# Designing a minibinder against a head tail joining protein

The binder covers a surface of the head tail joining protein made mostly of strands and loops: a loop near the N-terminus, the strand that follows it, a neighbouring strand and some charged side chains around them. The binder has 92 residues and meets this surface with two helices. Every structure and binding outcome described here is a computed prediction, not a measurement.

Target sequence: MEKSQFDRYTDGVVKICELKEKKSEFGARISATTKNDLDVIYKLNYQKMSKRVEDIEFAKSESFELTQKIKVRKVKGIKTNNVVLIDGKMHSIKHIDDDGNKNLYLYLQGERELG

Starting binder: QTPLQRLENELDNLEDELDFYENGQDEEDEEDYQEYQQMMQGLSPQQQRQLRRQYRQHRRRNRKFRKRKRKSLRRRIRIVKRLIIIVIILAS

A model of the two together, with the target as the first chain:
């Protein structure tokens, strides 16, 4: 297999979302439950990345469960309080690793159905 | 959440994904092209030929991948639409 200079993002589409601003003080803990709770800020092709031992150790040290690690094209404004949708399921972003080049690696926790 | 609501949500997601593969790929393709052009600067003629070959292969692989995804999504959409109709008939 010839090594390419171009990155591949061939595992599907991901949506990076923000929670809508209508949050009450009593709803601070409440996850989004419907698509109406979310504003999509990016639609990106993504690639699943293998979870390495150091990734699992990092997640353990930070007290979260790493359910998926994905690679996307570098874009501005993705924050750890954003919601990630893959196949209609919500994930939280626990860590963002900027490789200093053309990629962002998102460390995701959870899978939750939109209601 | 009812079985019908779940199917309707699945259909919305599948149609949105299909639209992304049909109409939402231009930004990535433009960025690949601009990156390719930037990489060409400062390369020897031999290196330029190699990079051009890699870029063309990358474009072909993306087209094939997107074609397969669209075909798979259209099939899944048909299945979900049929299931929705069945659920509606059974509820009547």
């Amino acid at each position: 297999m010839e090594k390419s200079q171009f990155d591949r993002y061939t595992d599907g589409v991901v949506k990076i979302c923000e929670l809508k601003e209508k949050k009450s003080e009593f709803g601070a803990r409440i996850s989004a439950t419907t698509k109406n709770d979310l504003d999509v800020i990016y639609k990106l092709n993504y690639q699943k990345m293998s979870k390495r031992v150091e990734d699992i150790e990092f997640a353990k040290s930070e007290s979260f469960e790493l359910t998926q690690k994905i690679k996307v094209r570098k874009v501005k404004g993705i924050k750890t309080n954003n919601v990630v949708l893959i196949d209609g399921k919500m994930h939280s972003i626990k860590h963002i690793d900027d490789d200093g080049n053309k990629n962002l690696y998102l460390y995701l926790q959870g899978e939750r159905e939109l209601g | 959440q009812t079985p019908l609501q779940r199917l309707e949500n699945e259909l919305d997601n599948l149609e949105d994904e299909l639209d992304f593969y049909e109409n939402g790929q231009d930004e990535e393709d433009e960025e690949d092209y601009q990156e390719y052009q930037q990489m060409m600067q400062g390369l020897s003629p031999q290196q330029q030929r190699q990079l051009r070959r890699q870029y063309r292969q990358h474009r072909r692989r993306n087209r094939k991948f997107r074609k397969r995804k669209r075909k798979s999504l259209r099939r899944r959409i048909r299945i979900v639409k049929r299931l929705i109709i069945i659920v509606i008939i059974l509820a009547s």

Each variant is compared with its parent, the best design up to that point.

## The strand face and the N-terminal loop

Q: Where does F20S+E31L+R61E+F65A land relative to the starting design?

A: Below it in predicted binding. Phe20, in the binder's first helix, lies across target Val13, Lys43, Leu44 and Asn45, whereas serine reaches only Val13. Leu31 stays against target Arg73 without the former salt bridge, Glu61 only grazes target Arg8, and Ala65 still meets target Thr10. Lost coverage at position 20 may contribute.

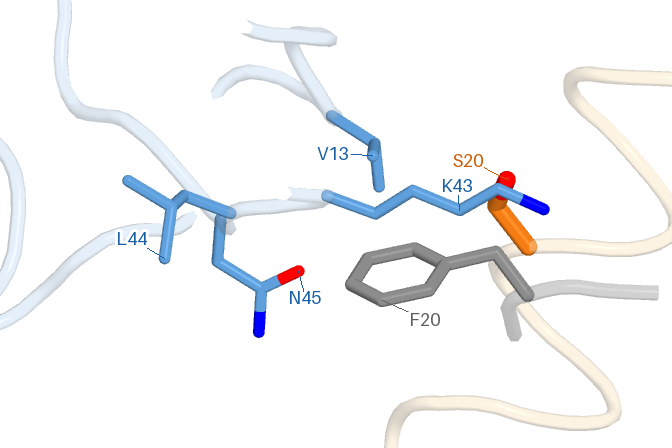
F20S beside target Val13, Lys43, Leu44 and Asn45, with the old side chain gray, the new one orange and target residues blue. Only one of the repeated predictions is pictured each time, with dashes for its possible hydrogen bonds; only those that persist from model to model count as bonds in the text.

Q: Does N9D+F20Q+Q50N+L51E hold the target more tightly?

A: Seemingly not; its predicted grip loosens greatly. No reliable bound arrangement emerges. In the parent, binder Phe20 covers target Val13 and Leu51 touches target Phe6, so making both polar plausibly removes useful hydrophobic contact.

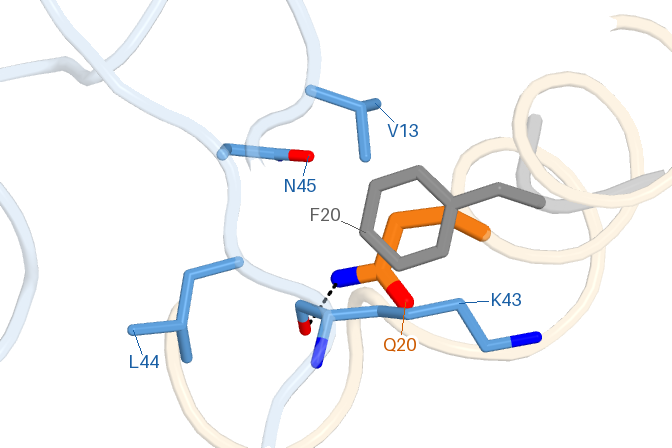
F20Q with target Val13, Lys43, Leu44 and Asn45.

Q: Is the interaction likely to be reinforced by E31Q+M39Y+Y55I+K69R?

A: No, it is predicted to be badly undermined, and the binder's placement becomes uncertain. Binder Met39 and Tyr55 help enclose target Phe6 in the parent, while Glu31 pairs with target Arg73. Reshaping the pocket around that aromatic ring may be costly.

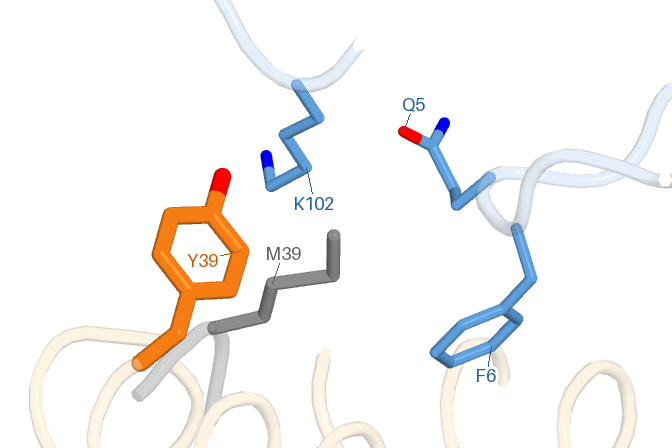
M39Y, laid onto the parent's pose, near target Gln5, Phe6 and Lys102.

Q: Does D32E+F65N+K69Y enhance binding?

A: No, it sharply reduces predicted binding and leaves no dependable model of the complex. Of the replaced binder residues, only Phe65 makes substantial contact, with target Thr10. Asp32 and Lys69 merely brush the target, so the old contacts explain little.

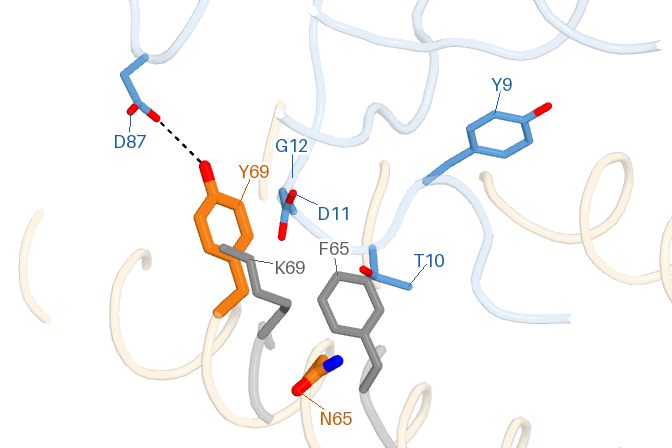
K69Y and F65N along target Tyr9, Thr10, Asp11 and Gly12.

Q: Is it true that Y21F+Q54D would leave binding unaffected?

A: No, predicted binding rises, and this variant becomes the parent. Binder Tyr21 only skims target Gly12 and Val13, but phenylalanine settles against them, perhaps because this nonpolar patch suits a ring without a hydroxyl. Asp54, in the second helix, stays marginal to the interface. Binder Asn13 also gains a hydrogen bond to target Lys15.

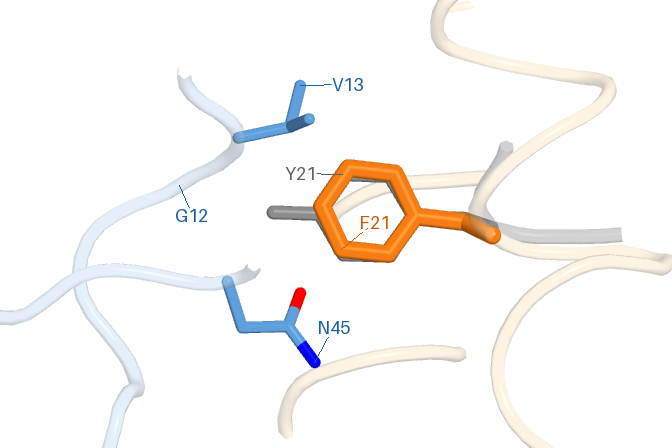
Y21F next to target Gly12, Val13 and Asn45.

## The stretch from target Phe6 to Gly12

Q: Where does E31L+F65Q+K69M land relative to the parent?

A: Above it in predicted binding, so these mutations are carried forward. Binder Gln65 gives up the contact Phe65 has with target Asp11, but stays against Thr10 and hydrogen-bonds to its backbone, a possible source of the gain. Leu31 touches target Arg73 without the salt bridge, and Met69 only brushes target Gly12.

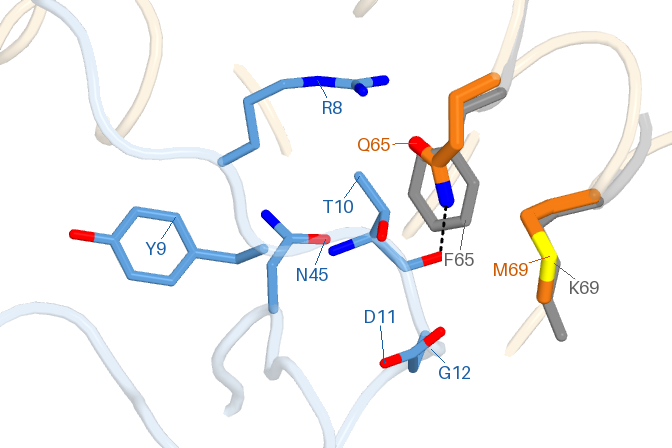
F65Q and K69M near target Arg8, Thr10, Asp11 and Gly12.

Q: Does H58F+R61E hold the target more tightly?

A: Seemingly not; its predicted grip stays similar, and the parent is kept. Binder Phe58 retains the histidine's contact with target Phe6 and also reaches Arg8. Glu61 replaces a like-charge encounter with Arg8 by a salt bridge. Both changes look helpful, but exposed charge pairs often gain little in water.

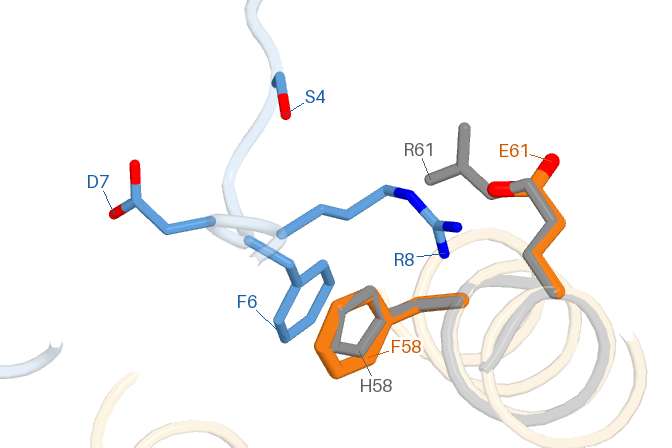
H58F and R61E beside target Phe6, Asp7 and Arg8.

## The first helix and the target's charged side chains

Q: Is the interaction likely to be reinforced by F20E+Q25N+R61K?

A: No, the prediction has it severely undermined. Binder Glu20 forms salt bridges with target Lys15 and Lys43, but loses the phenylalanine's contact with Leu44 and Asn45. Binder Asp16 also loses its pairing with Lys15, suggesting that the new acid competes with it. Asn25 keeps the hydrogen bond to target Asn45, while Lys61 leaves target Arg8.

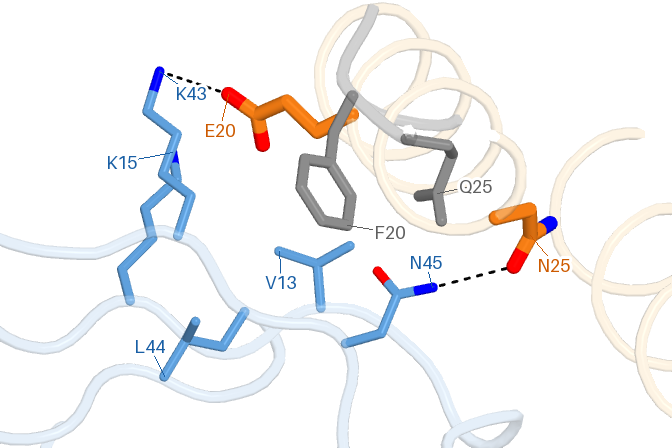
F20E and Q25N among target Val13, Lys15, Lys43 and Asn45.

Q: Does F20E+E28Q+L31A+Y36F enhance binding?

A: No, modelled binding falls steeply, and the binder shifts position. Its Glu20 pairs with target Lys43, but the link from Asp16 to target Lys15 is lost again. Gln28 and Ala31 both let go of target Arg73, while Phe36 stays on target Phe6. A charge beside target Val13 and a bare Arg73 may both hurt.

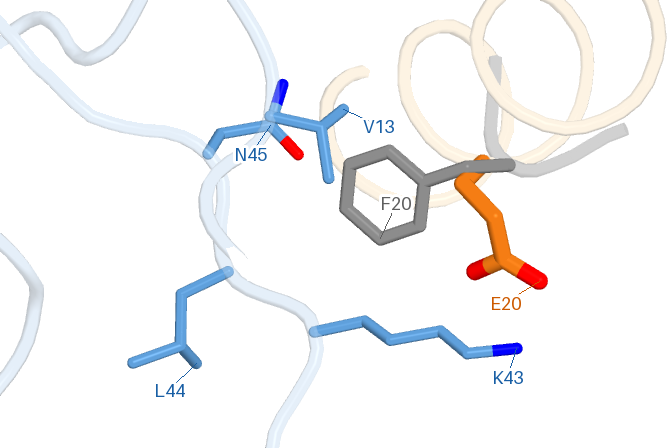
F20E facing target Val13, Lys43, Leu44 and Asn45.

Q: Is it true that Q1I+E17K+D54L would leave binding unaffected?

A: No, predicted binding drops a long way. Binder Lys17 stays against target Val13 and turns an apparent repulsion with target Asp87 into a salt bridge. Ile1 largely loses touch with target Gly115, and Leu54 remains peripheral. These contacts do not account for so large a loss.

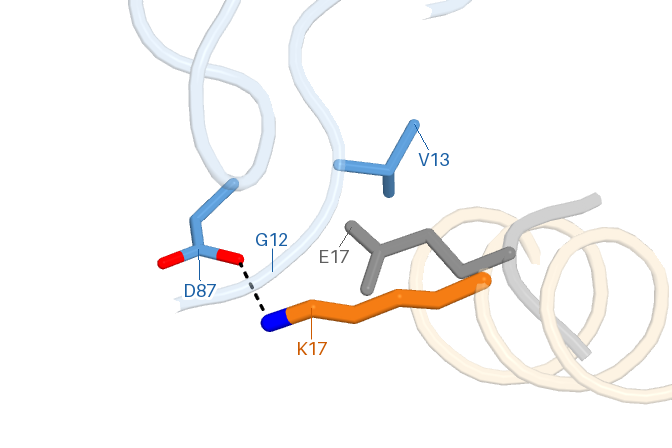
E17K near target Gly12, Val13 and Asp87.

Q: Where does N13V+D16N+M39F+R61N land relative to the parent?

A: Far below it in the predictions, with no trustworthy placement on the target. Neutral Asn16 cannot form the salt bridges that binder Asp16 makes with target Lys15 and Lys43. Phe39 also puts a rigid ring where flexible methionine meets target Gln5 and Phe6. Either could matter.

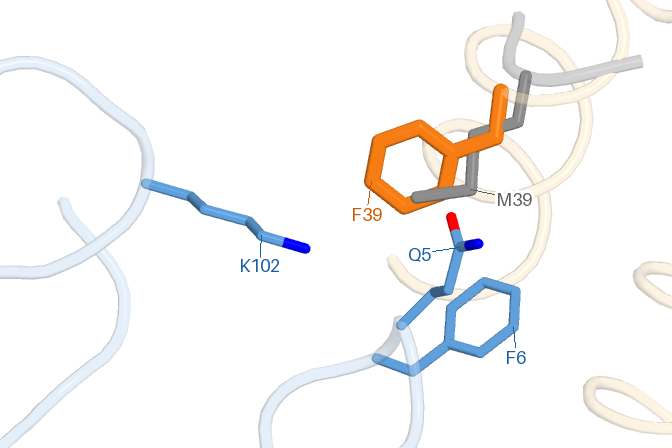
M39F, laid onto the parent's pose, beside target Gln5, Phe6 and Lys102.

## Around target Asn45

Q: Does G24N+H58F hold the target more tightly?

A: Seemingly not; its predicted grip loosens. Binder Asn24 makes only glancing contact with target Asn45, while Phe20 and Gln25 lose their hold on that residue. Phe58 again spans target Phe6 and Arg8. Since H58F also appears in a neutral variant, crowding around Asn45 is the likelier explanation.

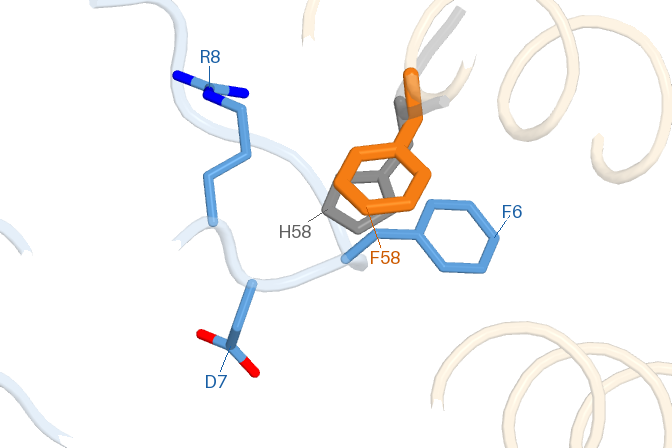
H58F with target Phe6, Asp7 and Arg8, the old binder laid onto the new pose.

Q: Is the interaction likely to be reinforced by E17D+F20A+G24N+Q65A?

A: Yes, it is predicted to be reinforced, making this the new parent. Binder Asn24 now hydrogen-bonds to target Asn45 and the backbone of Lys43. Ala20 still touches target Val13 and Lys43, and its small size may give Asn24 room that phenylalanine does not. Asp17 gains a salt bridge with target Lys15, and binder Phe21 newly reaches target Thr10 and Asn45. Ala65 keeps contact with Thr10 without the hydrogen bond.

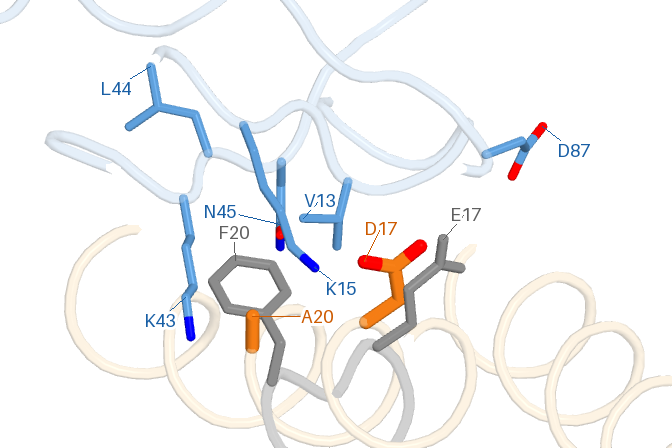
F20A and E17D with target Val13, Lys15, Lys43, Asn45 and Asp87.

Q: Does F21M+E28N+E35I+R66L enhance binding?

A: No, it reduces predicted binding. Binder Met21 touches target Gly12 and Val13, but lacks the ring's contacts with Thr10 and Asn45. Asn28 leaves target Tyr9 and Asn45 for Arg73, and Ile35 forfeits the salt bridge with target Lys102. New contact between Leu66 and target Thr10 apparently does not compensate.

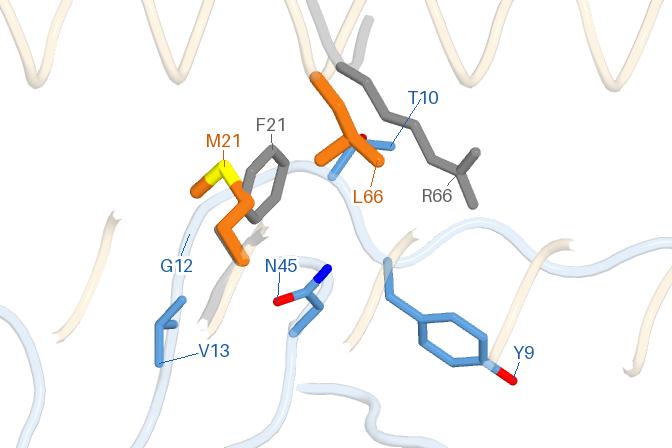
F21M and R66L near target Thr10, Gly12, Val13 and Asn45.

Q: Is it true that D16E+N24E+D54E+M69S would leave binding unaffected?

A: No, computed binding drops heavily. Binder Glu24 pairs with target Arg73 but abandons the hydrogen bonds to Asn45 and the Lys43 backbone, probably a poor trade. Glu16 keeps target Lys15 but loses Lys43. Ser69 replaces methionine's coverage of target Thr10 through Gly12 with a hydrogen bond to the Thr10 backbone, and Glu54 remains marginal.

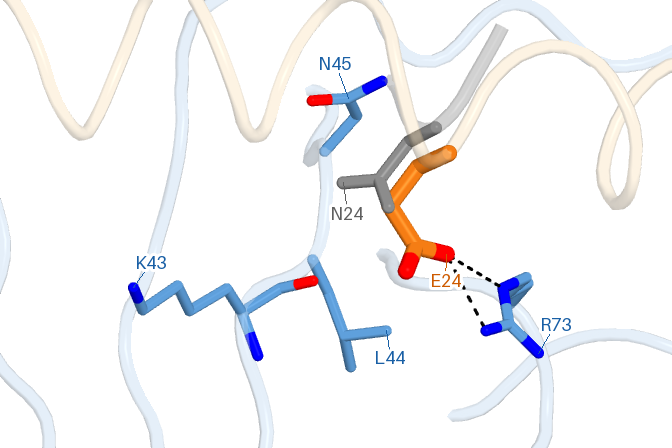
N24E among target Lys43, Leu44, Asn45 and Arg73.

Q: Where does D17E+E28Q+A65Y+M69R land relative to the parent?

A: Far below it in predicted binding. Binder Glu17 loses the salt bridge with target Lys15, and Gln28 swaps target Asn45 for the Asp7 backbone. Tyr65 hydrogen-bonds to the backbone of target Thr10, but Arg69 loses methionine's close fit there. Binder Ala20 and Phe21 also shed contacts, suggesting that the first helix sits less snugly.

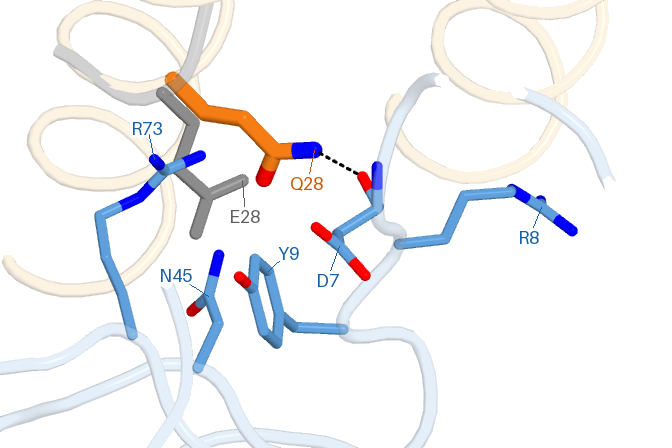
E28Q with target Asp7, Tyr9, Asn45 and Arg73.

## The resulting interface

The best design overall is the E17D+F20A+G24N+Q65A variant, which also inherits Y21F+E31L+Q54D+K69M. It is predicted to bind far better than the starting design, and its interface is modelled with confidence.

Final binder: QTPLQRLENELDNLEDDLDAFENNQDEEDELDYQEYQQMMQGLSPQQQRQLRRDYRQHRRRNRKARKRMRKSLRRRIRIVKRLIIIVIILAS

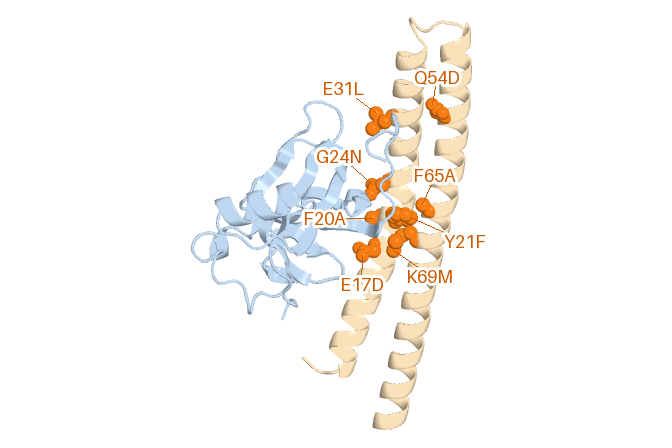
The final complex, with the target pale blue, the binder pale orange and side chains that differ from the start as orange spheres.

Mutations are always tested in groups, so preferences at single positions are inferences. On the target's strand face, the predictions favor binder Phe21 over Val13 and a small nonpolar Ala20 together with Asn24, which hydrogen-bonds to Asn45 and the Lys43 backbone. They favor short acids at binder positions 16 and 17, with both facing target Lys15 and Asp16 also reaching Lys43.

Along the target's N-terminal loop, the predictions favor keeping binder Tyr36, Met39, Leu51, Tyr55 and His58 around Phe6, with nonpolar Ala65 and Met69 by Thr10. Binder Glu28 holds target Tyr9 and Asn45, Leu31 and Asp32 meet target Arg73, and Glu35 pairs with target Lys102.

The predictions weigh against polar or charged residues at binder position 20, aromatic rings at 39, and Asn24 alongside Phe20. They also discourage adding a salt bridge at the expense of existing hydrogen bonds or close nonpolar contact.